User: The target is a DUF7768 domain-containing protein.

Target sequence: MGINKYNSEGYYDPTTYEALSNIEKEEKAARRVYRPLVYICSPYAGDVERNVNMARLYSRFAVRNTCIPLAPHLLFPQFMDDGIPAERELVLFMGMVLLTKCEQVWVFGSVISSGMRAEIEKAEKKNIPVRYFTEELEETPCVN

Starting nanobody, numbered sequentially along the chain: EVQLVESGGGLVQAGGSLRLSCVASGITLEKHVTAWYRQPPGNERDWVATIALDDIIYADSVKGRFTVSRDNAKNTLYLQMNSLEPEDTATYYCWDNRGDIWGQGTLVTVSS

Folding the sequences together gives this model.
């Protein structure tokens, strides 16, 4: 999309040209820093402390790879109680909604919990690319 | 055979510093997710910090006071502990995620 440096009357208009050129530059800069939103699919239940620490590491890995990580299991436990069945059900629903907004799903680890399997199946149904990584942050075709 | 050997523990006054080392054999630490844990006397092990490639995360209780680093040439993981508090008294362990291997631990005692 080109910027016309002449006004509608054919005269050079440097003030208008400069303003429009700055807008185009800002738009290009925004595109150059684009980071796809990726869903972090990893264990939570069981050894919660370890799983949370690993999810933080996976999220930093996504940032380092020019992505915006979305890890609902790092967010929702701060204000939702997994021990209350209605809240657990709502958290699972909200997590699925967030997953459908992501461009990719990144699955970490060799053990796929039932919750992780449901997330993977949702991504596949929605044609959202699924990528697999080991806990050592190495991409793999499939761990199972 | 994979082995992790911690050293550098000892007695230190509150506000002091210690540097722990974990020498690994049988694995290349640079390629592994590794961590420091600690076990206070009579309590369960607590996570301290994890390092993978160039990324490090810390427990909130030690953030800003403890620093993890790795010397790839010596295959050694370090834990620099500054501004030590009596609550930091524990046996410190290094841990390899892939093999689920623990070292024997090194005792740190922080006196008030």
């Amino acid at each position: 999309m080109g910027i016309n440096k002449y006004n509608s009357e054919g005269y050079y208009d440097p003030t208008t040209y400069e303003a429009l050129s700055n807008i185009e530059k800002e738009e290009k800069a925004a595109r150059r820093v684009y980071r796809p939103l990726v869903y972090i699919c990893s264990p939570y239940a069981g050894d919660v402390e370890r799983n949370v620490n690993m999810a933080r590491l996976y999220s930093r890995f996504a940032v380092r790879n020019t992505c915006i990580p979305l890890a609902p299991h790092l967010l929702f436990p701060q204000f939702m109680d997994d021990g209350i069945p209605a809240e657990r059900e709502l958290v699972l629903f909200m997590g699925m909604v967030l997953l459908t907004k992501c461009e990719q799903v990144w699955v970490f680890g060799s053990v796929i919990s039932s919750g992780m399997r449901a997330e993977i199946e949702k991504a596949e149904k929605k044609n959202i690319p699924v990528r697999y990584f080991t806990e050592e942050l190495e991409e793999t075709p499939c761990v199972n | 055979e994979v082995q992790l050997v911690e050293s550098g523990g000892g007695l230190v006054q509150a506000g002091g510093s210690l540097r722990l080392s974990c020498v690994a054999s049988g694995i290349t630490l640079e390629k592994h997710v590794t961590a420091w844990y600690r076990q206070p006397p009579g309590n369960e092990r607590d996570w301290v910090a994890t390092i993978a490639l160039d990324d490090i995360i810390y427990a909130d209780s030690v953030k800003g006071r403890f620093t993890v680093s790795r010397d790839n040439a010596k295959n050694t993981l370090y834990l620099q502990m500054n501004s030590l508090e009596p609550e930091d008294t524990a046996t410190y362990y290094c841990w390899d995620n892939r093999g689920d291997i623990w070292g024997q631990g090194t005792l740190v005692t922080v006196s008030s």

Advisor: All structures and binding effects here are computed, and only experiments could confirm them.

User: What does Y58L do in the nanobody's CDR2?

Advisor: It is predicted to impair binding, and the model can no longer place the nanobody reliably. Y58 only grazes the target's R56, which does little to explain the loss. Its aromatic ring may support the nanobody's own structure. The starting design remains the running best.

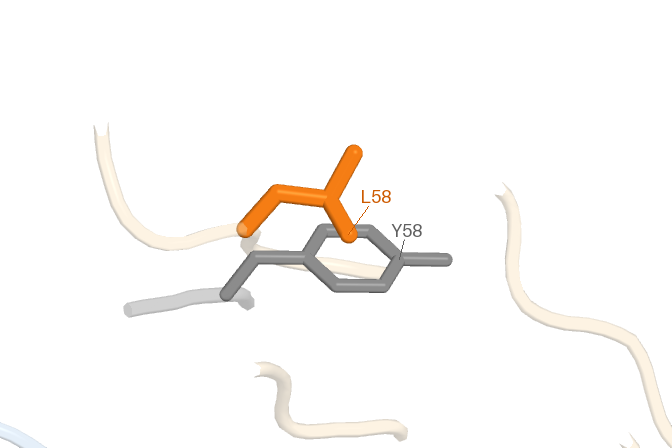
Close-up of Y58L, with no target residue near enough to draw; in the close-ups, old side chains are gray, new ones orange and target residues blue. Each close-up shows one of several predicted models, with close polar atoms joined by dashes; the text goes by what most predictions agree on, which may be fewer bonds.

User: What about D55G, also in CDR2?

Advisor: Predicted affinity decreases sharply, with no dependable binding position, so the edit is dropped. D55 lies against the target's R60 and forms salt bridges with R60 and R64. Glycine removes the negative charge that suits these helical arginines, and it may also loosen the loop.

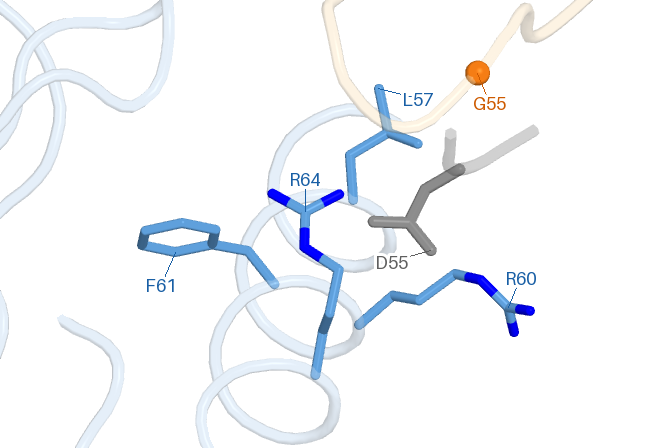
D55G with the target's L57, R60, F61 and R64.

User: How does L53K fare in the same loop?

Advisor: This mutant is a far better predicted binder and becomes the running best. Leucine hardly reaches the target's L137, whereas lysine rests against E138 and forms a salt bridge with it. A long, positive side chain plausibly suits this acidic target loop.

The surrounding contacts shift too. The nanobody's A52, D54 and D55 gain packing against the target's L137, R64 and F61, respectively. Meanwhile, its V33 and N97 lose their hydrogen bonds to E136, and D55 loses its salt bridge to R60. The gain may therefore reflect a broader change in fit.

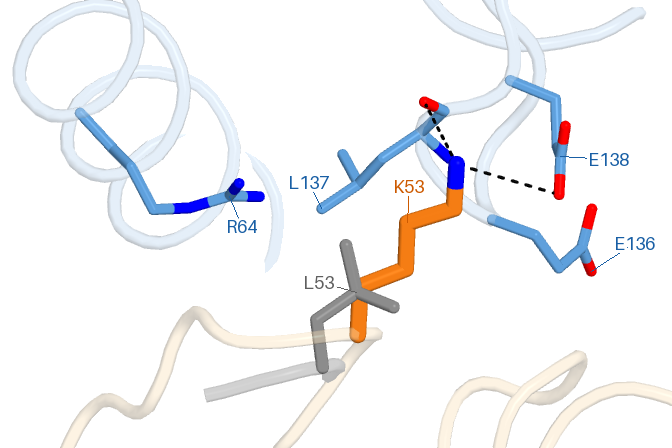
L53K with the target's R64, E136, L137 and E138.

User: What happens with I56P and I57V together in CDR2?

Advisor: The pair is expected to hurt badly, leaving the model unsure where the nanobody sits, and is not kept. The nanobody's I56 only brushes the target's L57 and R60, while its I57 packs against N53, R56 and L57. Proline restricts the backbone and valine shortens a contacting side chain, but this mutant cannot separate their effects.

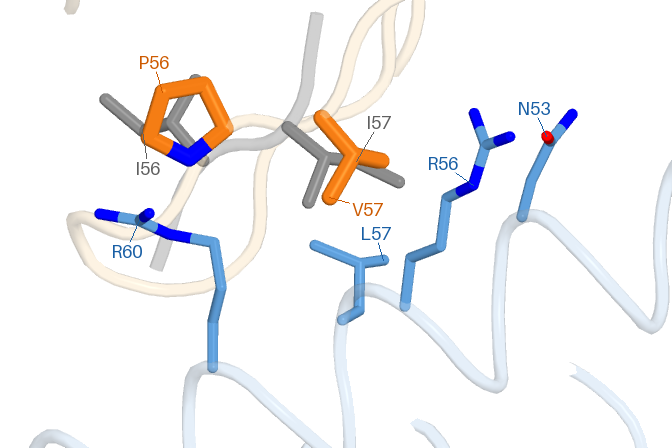
I56P and I57V with the target's N53, R56, L57 and R60.

User: And I57V paired with H32R in CDR1?

Advisor: Together they are predicted to improve binding, and both enter the running best. Valine keeps the packing against the target's R56 and L57, giving up N53 and picking up R60. The nanobody's residue 32 only skims the target's E136, before and after. Arginine might offer a longer-range attraction to that acidic loop, but neither edit can be credited alone.

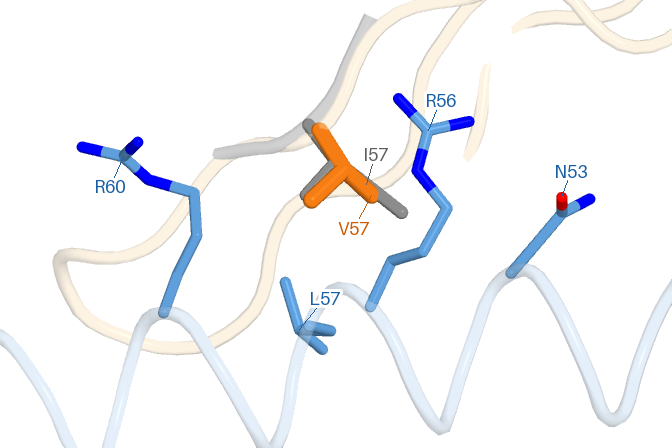
I57V with the target's N53, R56, L57 and R60.

User: What does the bulkier I56W do in CDR2?

Advisor: Predicted affinity is essentially unchanged, so I56 stays. Tryptophan lies against the target's R60, which isoleucine only approaches. The nanobody's D55 also gains contact with L137, but its A52 loses packing against L57. There seems to be room for a large ring here, with no net reward.

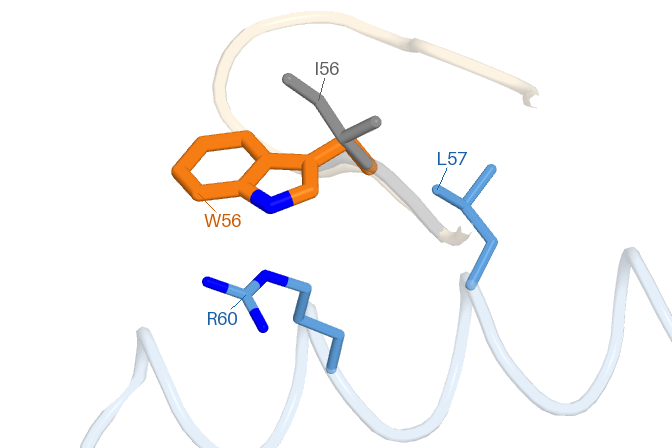
I56W with the target's L57 and R60.

User: What about N97K in CDR3?

Advisor: The mutant is more likely to bind, by the model, and is the new running best. Asparagine makes a hydrogen bond to the target's E135. Lysine forms a salt bridge there instead, and packs against both E135 and M54. The likely advantage is that its charged tip matches the glutamate while its hydrocarbon stem suits the methionine.

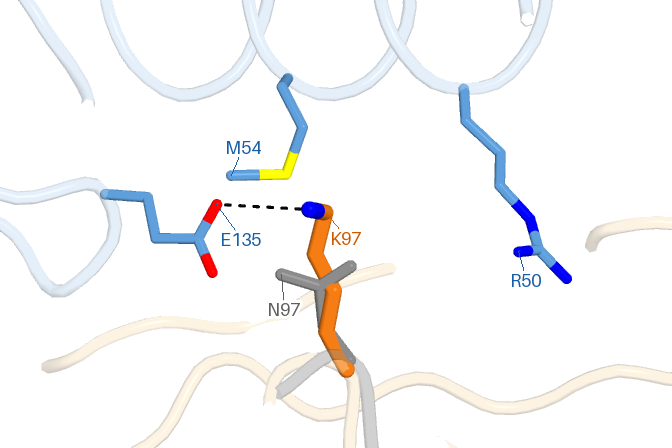
N97K with the target's R50, M54 and E135.

User: What if V57I restores the nanobody's original isoleucine?

Advisor: It is expected to make little difference, and V57 is retained. Isoleucine regains the target's N53 while keeping R56, L57 and R60, so either branched hydrophobic residue appears to fit. This hints that H32R contributed to the earlier paired gain, although N97K has since changed the background.

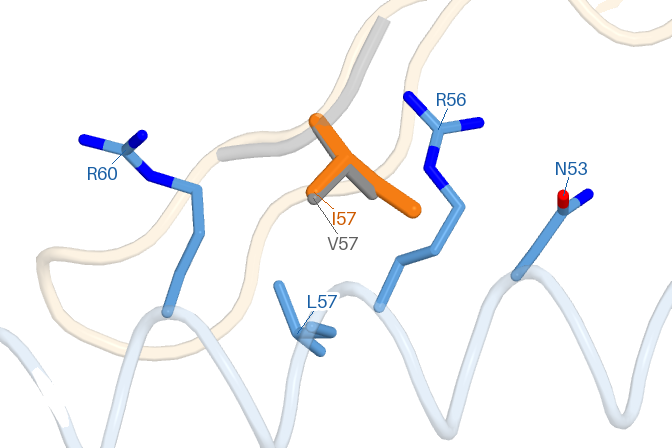
V57I with the target's N53, R56, L57 and R60.

User: How does K53R compare in CDR2?

Advisor: It is about an equal predicted binder, so the running best keeps K53. Arginine still lies against the target's L137 but loses lysine's packing and salt bridge with E138. That particular bridge therefore looks dispensable. What the two residues share, length and positive charge near an acidic loop, may matter more.

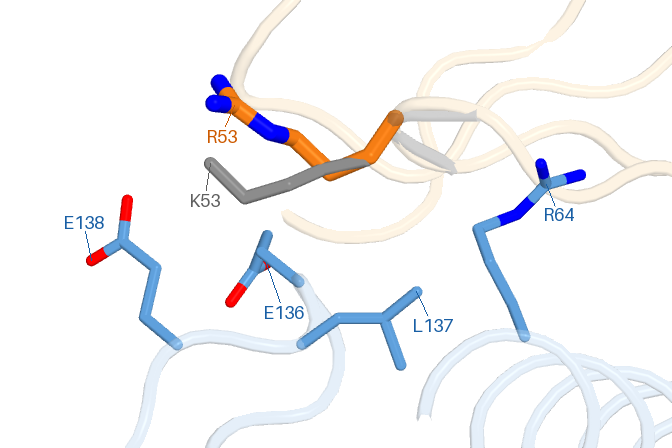
K53R with the target's R64, E136, L137 and E138.

User: What does I56P do on its own?

Advisor: Predicted affinity decreases, and the edit is set aside. Isoleucine has only glancing contact with the target's L57 and R60, and proline keeps just that with R60. Nearby, the nanobody's D54 loses its salt bridge to R64. Since tryptophan is tolerated at position 56, the likely problem is proline's constraint on the CDR2 backbone. That may also have contributed to the loss when it was paired with I57V.

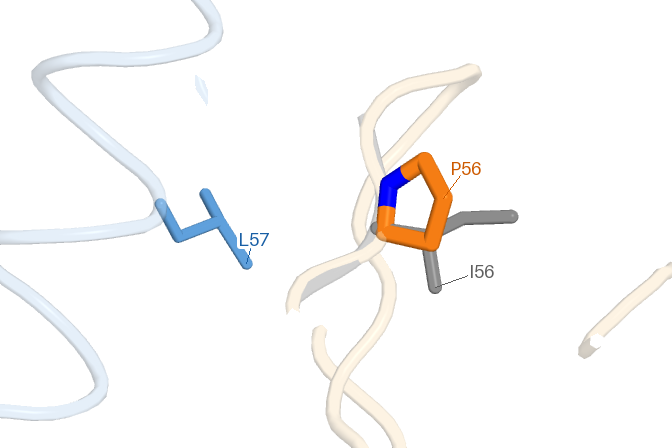
I56P with the target's L57.

User: What about K31N in CDR1 together with D54F in CDR2?

Advisor: This mutant is far less likely to bind, by the model, which finds no convincing placement for it. Neither edit is kept. The nanobody's K31 sits at the fringe of the target's E136, while its D54 packs against R64 and forms a salt bridge with it. Phenylalanine cannot supply that charge pairing, making it a plausible cause, but K31N also removes a charge and its share is unknown.

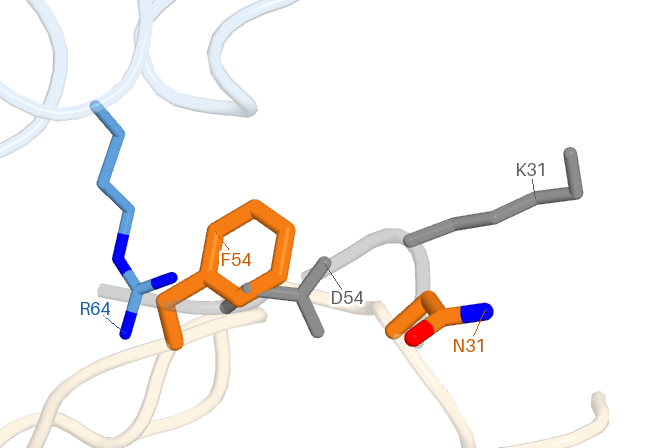
K31N and D54F with the target's R64.

User: How does W95Q fare in CDR3?

Advisor: It is expected to hurt, so W95 stays. Tryptophan rests against the target's R50, and a broad aromatic ring is a good partner for arginine. Glutamine makes no lasting contact with the target. The nanobody's K97 also loses its packing and salt bridge with E135, suggesting that W95 helps hold CDR3 in position.

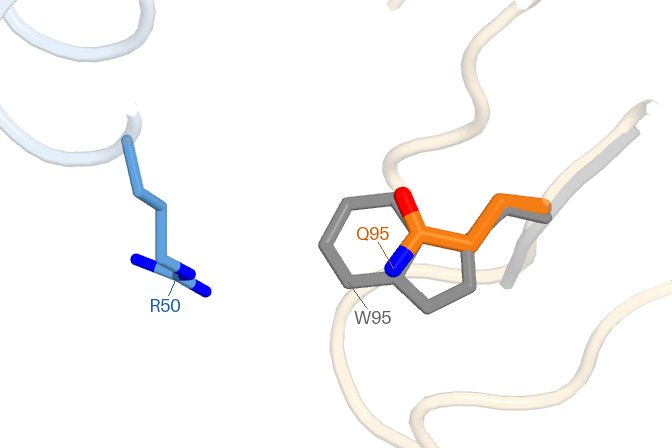
W95Q with the target's R50.

User: And K31R in CDR1 with R98L in CDR3?

Advisor: The combination is a poorer predicted binder and is not carried forward. The nanobody's residue 31 stays positive and only marginally in contact with the target's E136. R98 forms a salt bridge with E136, whereas leucine scarcely reaches it. Losing that bridge is the more obvious explanation, though the edits are not tested separately.

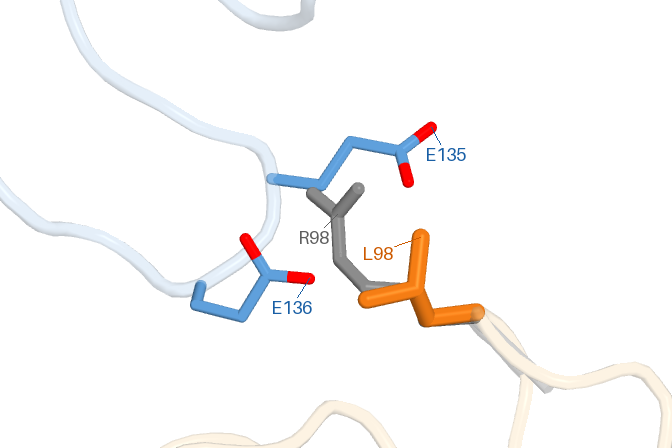
R98L with the target's E135 and E136.

User: What does D54E do in CDR2?

Advisor: It leaves predicted affinity about where it is, and D54 remains. Both acids pack against the target's R64 and form a salt bridge with it. The flexible arginine can apparently accommodate either length as long as the negative charge is there.

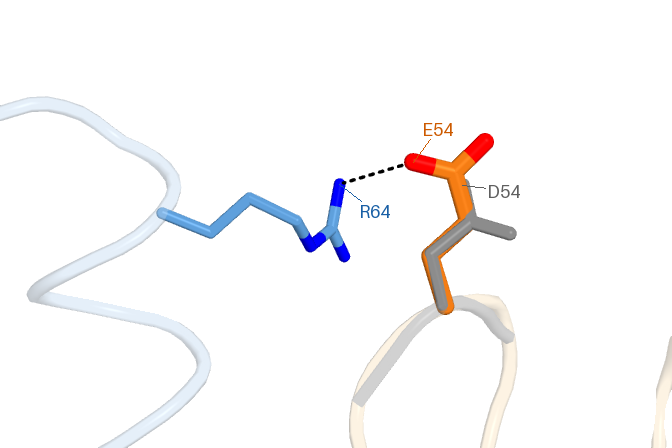
D54E with the target's R64.

User: What about A52G in CDR2?

Advisor: The edit is predicted to impair binding and is dropped. Alanine's methyl group nestles against the target's L57 and L137, while glycine keeps only faint contact with L57. The nanobody's K53 also loses its packing against L137, and its V33 leaves E135 and E136 for L57.

New interactions appear, namely a backbone hydrogen bond from the nanobody's D54 to the target's R64 and a salt bridge from its D100 to R50, but they evidently do not compensate. The methyl probably fills a small hydrophobic space and steadies the loop.

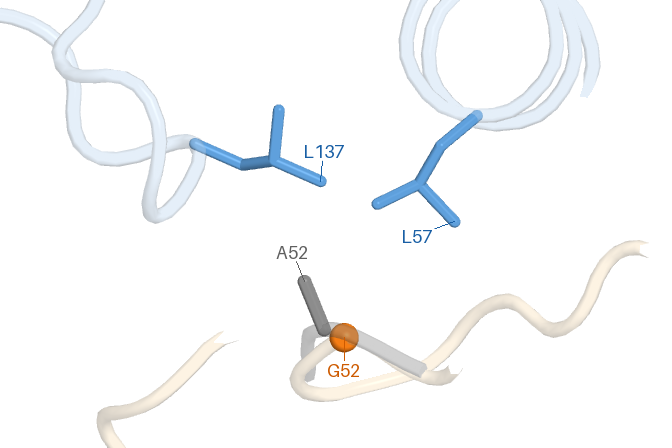
A52G with the target's L57 and L137.

User: Which design is best overall, and what does this target want from a binder?

Advisor: The best design carries H32R, L53K, I57V and N97K. It is a far better predicted binder than the start, and its interface is modelled with confidence.

Final sequence: EVQLVESGGGLVQAGGSLRLSCVASGITLEKRVTAWYRQPPGNERDWVATIAKDDIVYADSVKGRFTVSRDNAKNTLYLQMNSLEPEDTATYYCWDKRGDIWGQGTLVTVSS

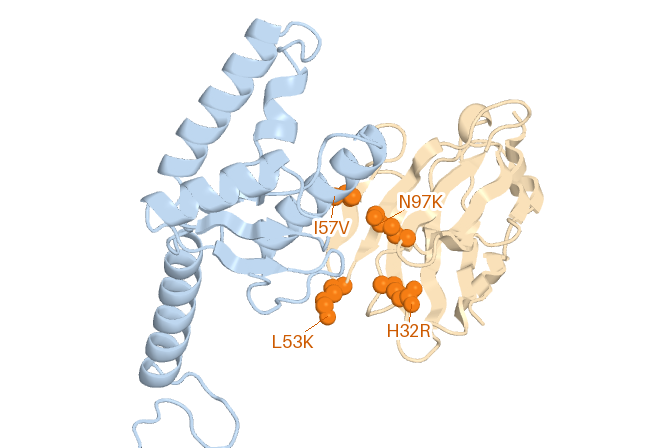
The whole final complex, with the target pale blue, the nanobody pale orange and the side chains that differ from the start shown as orange spheres.

The predictions favor matching two oppositely charged parts of the target. Its acidic loop suits long, positive side chains on the nanobody: K97 at E135, R98 at E136, and lysine or arginine at position 53 beside L137 and E138. R32 may help too, though its effect is not isolated. The target's basic helix suits acids, with D55 and either aspartate or glutamate at position 54 pairing with R64.

Around these charges, the predictions favor close packing. The nanobody's small A52 fits against the target's L57 and L137, valine or isoleucine at position 57 covers R56, L57 and R60, and aromatic W95 meets R50. Its V33 against M54, E135 and E136, and its framework W47 against N53, also contribute contacts but are untested. Y58, whose backbone hydrogen-bonds to the target's R56 in the final design, is worth keeping.

In the nanobody, the predictions argue against glycine at 52 or 55, proline at 56, leucine at 58 and glutamine at 95. Removing the charge at 54 or 98 also looks risky, although that evidence comes only from paired edits.